# Antibody substitutions against a gliding motility-associated protein

The target was a bacterial gliding motility-associated C-terminal domain-containing protein, possibly a single domain of it.

Target sequence: MKVYKGPDIFVPNAFTPNNDGRNDVLKAIPVGIKVFKYFVIYNRYGEKIFHSTNPSQGWNGNLNGRLQPNGVFVWYAEGEDVNGKLITRKGTVLLLQ

Starting antibody Fv, numbered sequentially along each chain: VH: DVQLQESGPSLVKPSQTLSLTCSVTGDSVDVGFWSWIRKFPGNRLEYMGYVFSSIDIYYNPSLKSRISITRDTSKNQYYLDLNSVTTEDTATYYCANQGLAYWGQGTLVTVSA VL: DIVLTQSPATLSVTPGNSVSLSCRASQSISDDLHWYQQKSHESPRLLIKAASSLLSGIPSRFSGSGSGTDFTLSINSVETEDFGMYFCQQAKEKPYTFGGGTKLEIK

In silico complex, binder last:
């Protein structure tokens, strides 16, 4: 059961991109967002490793065909609600293999 | 290819605000760590801070009460304001991005009466 | 703040010889150490990230090593274009800090 608490963007705090069919892709989950602007992921060195403007796309743990090391990555996501209000979120995600 | 270019005054009087613009092409300032760094006479480099979206802004504690870093996504620019400058703020100022892999050409700002 | 101490301050070398530049951190920074080259009247240029990862387009005569507190930038067979300043920088903890630099000059 979902209780609507206003517009938001959710991102899981961990995922396991090991092709077992579970938690293999990390996605932003927009709620009450009319215009999804971006979901981006950076490594600890500030290098952008994933960028999407489509909430149906997620990160599979790769950069240029190379699976990234286990560890903590930083994500940002942004969108606009129906009134044009900017909704911005950030957090961390643990990549586990 | 990302390009960054600083612009602004080369001379600022003590107690005034130093204001610089970084113009960006090849990437959007809407996303990313848009940073300012300065190099003092004598080759000392100082990381000043960054802006990433409306919610993640960082200022070096040595500058926290004086520094502001902002952006204008419609112009694809971001800005440095440094208040209450002294002669010790004389330096070459650089804008930079993406783990400091892309740097502007730098602009020398002299603070003197 | 994490202090990065670079040595030597100046290193004179004849082209064709190899050199090593040292960067020492005041506390462990794991591998979060980056090397920059800055030639006269130019902006800094990132050479190596994460202690040892050479950026695309940087000649293979450059290499980096180390972790924790002791880091080395090596240049095998120095060329005339390599003369200039070299800085290390840590991004393990804010505020991010730079070393004082090593000047590589022709002997």

All structures and binding outcomes here were predicted, and none was checked by experiment.

## CDR-H1 and target K37

Heavy-chain D30E left the predicted hold on the target tighter than in the starting design. Aspartate had formed a salt bridge with target K37, while lying near the like-charged E78. Glutamate kept both relationships and also packed against target Y38, probably thanks to its extra methylene. Light-chain K49 additionally settled against target E47. This candidate became the template.

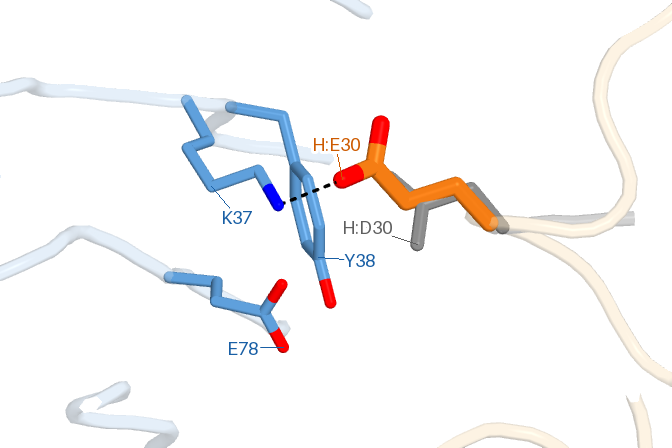
Heavy-chain D30E beside target K37, Y38 and E78, with the old side chain gray, the new one orange and target residues blue. In every panel, a dashed line is a polar contact in that particular model; the text goes by what most predictions agree on, which may be fewer bonds.

## Heavy-chain position 55 and other loop sites

For the candidate with heavy-chain I55N and light-chain H34L, the interface was predicted to bind worse. In CDR-H2, isoleucine had rested on target T88, R89 and K90, whereas asparagine found no steady partner. Leucine lay against target Y45, as histidine had. The heavy chain gained contacts with target G46 and K48, but its F33 left target Y76. Neither substitution could be blamed alone, and the template stayed.

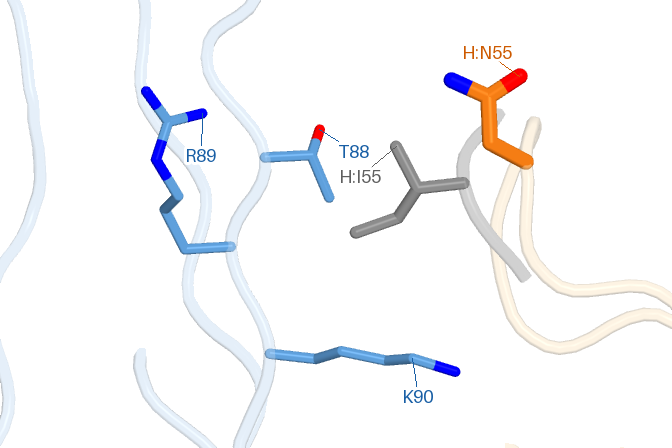
Heavy-chain I55N beside target T88, R89 and K90.

With heavy-chain Q98N and A101R, both in CDR-H3, the binder was predicted to grip the target better. Glutamine had only grazed target G46. The shorter asparagine hydrogen-bonded to the backbone of target K48, and heavy-chain G99 gained a backbone-to-backbone hydrogen bond with G46. Position 101 had no steady target contact before or after. A closer fit between the loops was a plausible explanation, although the two effects were not separated. Both substitutions entered the template.

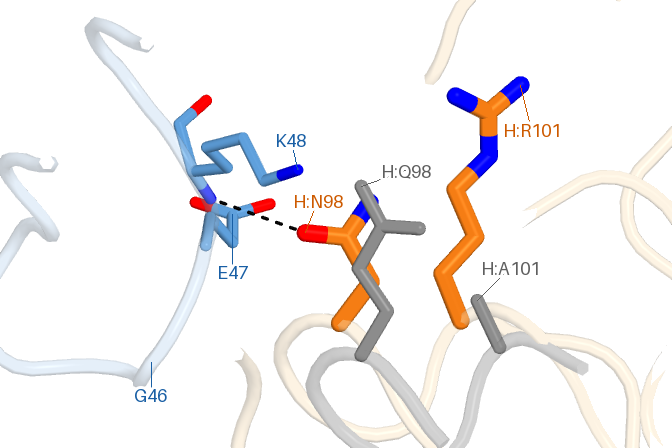
Heavy-chain Q98N and A101R with target G46, E47 and K48.

The predicted effect of heavy-chain I55R on binding was strongly negative. The template's isoleucine lay on target T88 and R89, but arginine only brushed T88. Heavy-chain F33 also lost target Y76, and light-chain A91 lost target Y45. A long, positive side chain was probably unsuitable so near the target's R89 and K90.

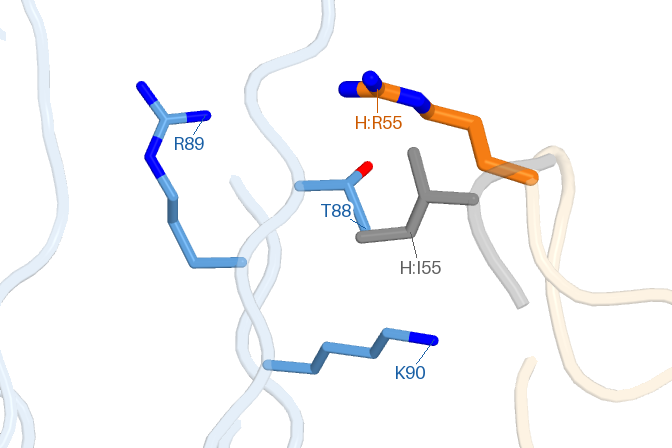
Heavy-chain I55R near target T88, R89 and K90.

Heavy-chain I55S left the predicted hold about as it was, and the template kept isoleucine. Serine gave up the contacts with target T88 and R89, and heavy-chain D56 stopped packing against target Y76. The isoleucine contacts therefore seemed dispensable, suggesting that arginine's penalty came from its own bulk or charge.

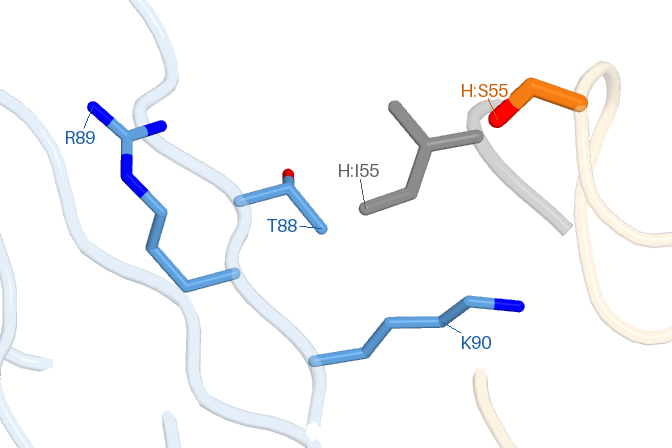
Heavy-chain I55S with target T88, R89 and K90.

The candidate combining heavy-chain V31T and I55R was predicted to bind far worse. In CDR-H1, valine had covered target Y38 and V40, a nonpolar patch where threonine's hydroxyl might fit poorly. No reliable pose emerged, so new contacts could not be read. Since I55R had been very costly alone, this said little about V31T.

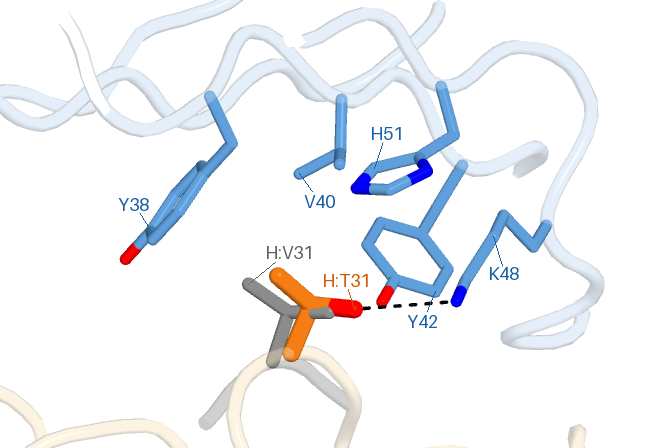
Heavy-chain V31T with target Y38, V40, Y42, K48 and H51.

## Around target Y42, Y45 and Y76

With heavy-chain F52K and light-chain A91M, the modelled grip was much worse, and the binder could not be placed with confidence. The CDR-H2 phenylalanine had lain against target Y42 and Y76, and the CDR-L3 alanine against target Y45. Trading a nonpolar ring for a charge could have spoiled the first site, while methionine might have crowded the second.

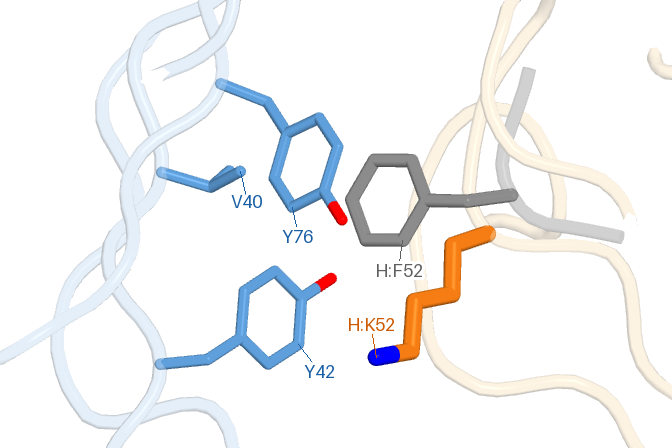
Heavy-chain F52K with target V40, Y42 and Y76.

The computed effect of heavy-chain D56N on binding was sharply negative. This CDR-H2 aspartate had packed against and hydrogen-bonded to target Y76, and formed a salt bridge with target K90. Asparagine kept only a glancing contact with Y76. Farther away, heavy-chain F33 lost target G46 and light-chain D32 lost target Y45. Because the two side chains are similar in size, the result pointed to a need for the carboxylate.

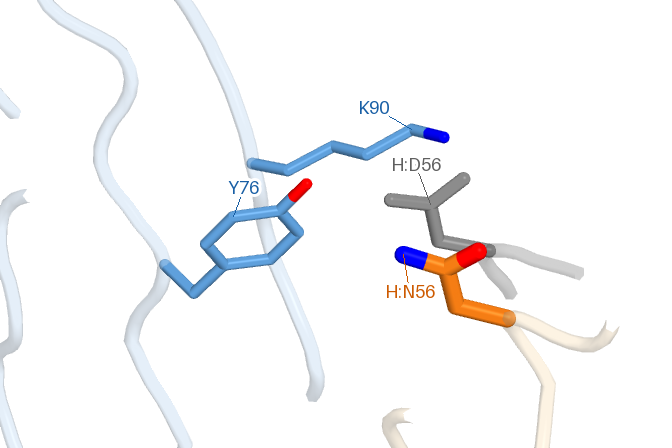
Heavy-chain D56N beside target Y76 and K90.

Light-chain A91Y and Y96H, both in CDR-L3, left the predicted hold looser. Tyrosine at 91 met target Y45, as alanine had, and neither residue at 96 made steady target contact. Light-chain D32 stopped packing against Y45, and light-chain K49 against target E47. The larger ring may have displaced its neighbors, though an indirect effect of Y96H remained possible.

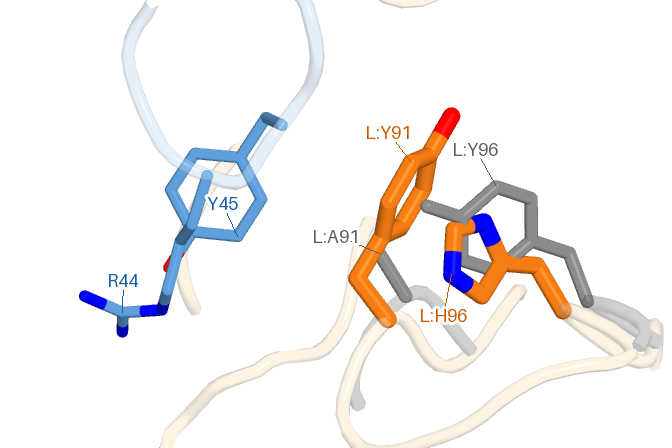
Light-chain A91Y and Y96H with target R44 and Y45.

For the heavy-chain F52Y candidate, predicted binding was far worse, with no trustworthy pose. Only a hydroxyl had been added to the ring that sat against target Y42 and Y76. Together with the lysine candidate, this suggested a snug site intolerant of polar additions, although no new contacts were available to show it.

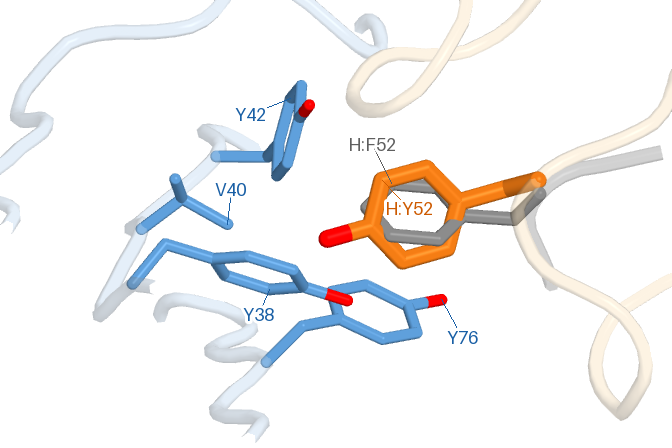
Heavy-chain F52Y with target Y38, V40, Y42 and Y76.

With heavy-chain D27W and E30Y in CDR-H1, the binder was expected to grip much less well. Tryptophan lay against target K48, which aspartate had scarcely reached. Tyrosine kept the contact with target Y38 and hydrogen-bonded to E78, but gave up the K37 salt bridge. Light-chain D32 lost its hydrogen bond to target Y45, and light-chain A91 its packing there. The new aromatic contacts apparently did not make up for these losses and the removal of two negative charges.

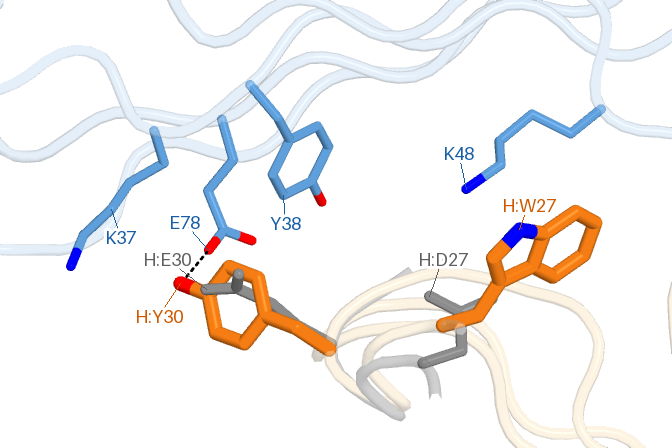
Heavy-chain E30Y and D27W with target K37, Y38, K48 and E78.

The joint effect of heavy-chain D56V and light-chain A91Q on predicted binding was strongly negative. Valine packed against target Y76 and K90 but could supply neither the hydrogen bond nor the salt bridge. Glutamine hardly reached target Y45, where alanine had rested. Heavy-chain G32, F33 and N98 also lost contacts with target Y42, G46 and K48, respectively. This agreed with a need for an acid at 56, without clearing A91Q.

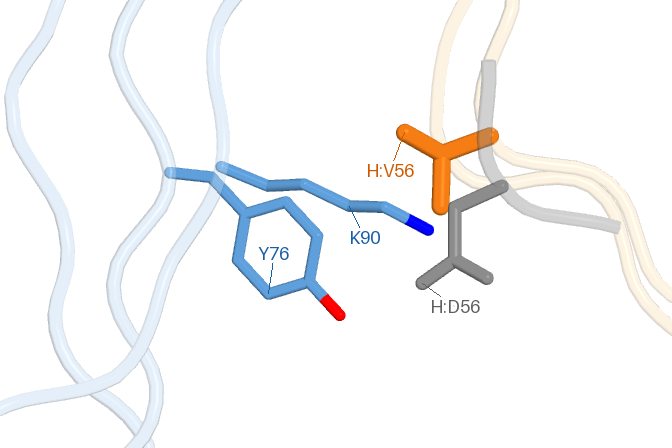
Heavy-chain D56V beside target Y76 and K90.

Heavy-chain D27L and F33I left the modelled hold far looser, and the binder's placement was uncertain. Aspartate 27 had been only marginally in contact with target K48, whereas the CDR-H1 phenylalanine had spanned target Y42, G46 and Y76. Losing that broad ring seemed the likelier cause, but both candidates that removed the charge at 27 had fared poorly.

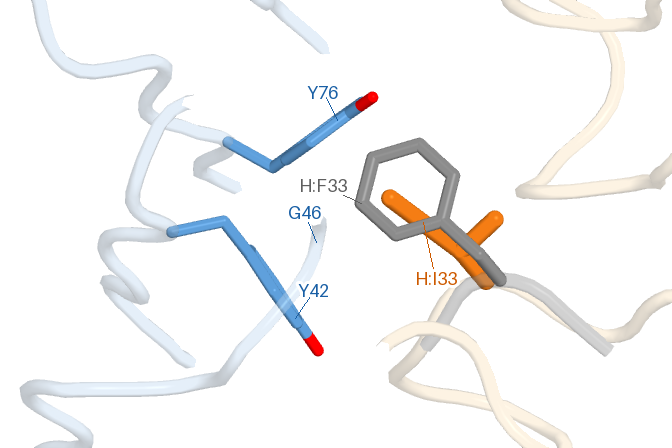
Heavy-chain F33I with target Y42, G46 and Y76.

## CDR-H3 and the target's R44–K48 loop

For the heavy-chain N98R candidate, the interface was predicted to bind worse. Arginine found no steady partner, and asparagine's hydrogen bond to the target K48 backbone disappeared. Heavy-chain F33 and G99 both lost target G46. Light-chain D31 gained a hydrogen bond to target Y45, but light-chain D32 lost its salt bridge with target R44. As with the original glutamine, a longer side chain seemed less suited to this backbone site.

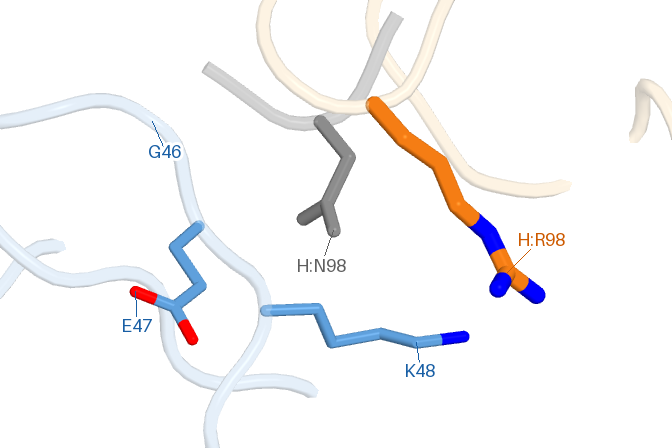
Heavy-chain N98R with target G46, E47 and K48.

With heavy-chain G99F and light-chain A50F, the predicted grip was far worse. Phenylalanine 99 pressed against target G46 in place of glycine's backbone hydrogen bond. In CDR-L2, phenylalanine 50 touched target R44 as well as Y45, which alanine had already contacted. Heavy-chain F33 lost target Y42 and G46, and heavy-chain N98 lost its bond to target K48. Either ring, or both, may have wedged the loops apart.

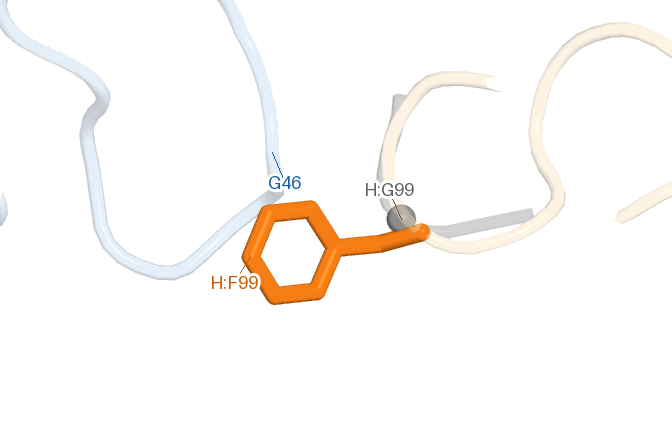
Heavy-chain G99F beside target G46, with the old binder superimposed on the new pose.

## What the target wants from a binder

The best design carried heavy-chain D30E, Q98N and A101R. It was predicted to bind far better than the starting design, with moderate confidence in the modelled interface.

Final sequence: VH: DVQLQESGPSLVKPSQTLSLTCSVTGDSVEVGFWSWIRKFPGNRLEYMGYVFSSIDIYYNPSLKSRISITRDTSKNQYYLDLNSVTTEDTATYYCANNGLRYWGQGTLVTVSA VL: DIVLTQSPATLSVTPGNSVSLSCRASQSISDDLHWYQQKSHESPRLLIKAASSLLSGIPSRFSGSGSGTDFTLSINSVETEDFGMYFCQQAKEKPYTFGGGTKLEIK

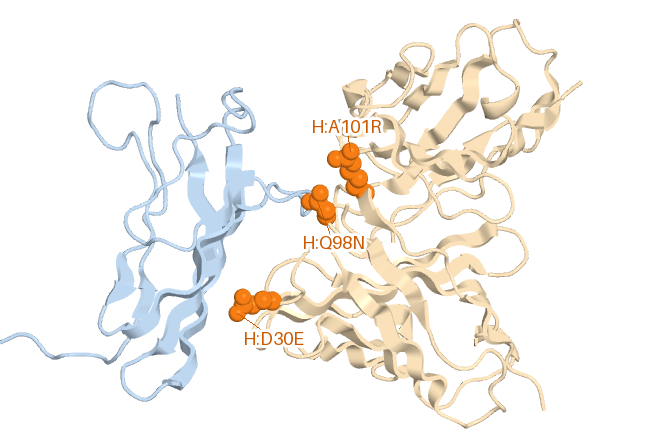
The final complex, with the target pale blue, the binder pale orange and side chains differing from the start shown as orange spheres.

On the target's strands, the predictions favored nonpolar packing flanked by acids. Heavy-chain F33 and F52 covered target Y42 and Y76, and heavy-chain V31 covered target Y38 and V40. Heavy-chain E30 paired with target K37, and heavy-chain D56 with target Y76 and K90. Single substitutions supported glutamate at 30, phenylalanine at 52 and aspartate at 56 most directly.

At the target's loop, they favored a close approach, with a short polar side chain at heavy-chain 98 and glycine at 99 bonding to the target backbone. Light-chain D32, H34, A50 and A91 surrounded target Y45, while light-chain D31 and D32 paired with target R44, and light-chain K49 with target E47.

The predictions argued against arginine at heavy-chain 55 or 98, a hydroxyl on the ring at 52, and loss of the acid at 56, although serine was tolerated at 55. Larger side chains at heavy-chain 99 and light-chain 50 or 91 also appeared unfavorable, but that evidence came only from paired substitutions.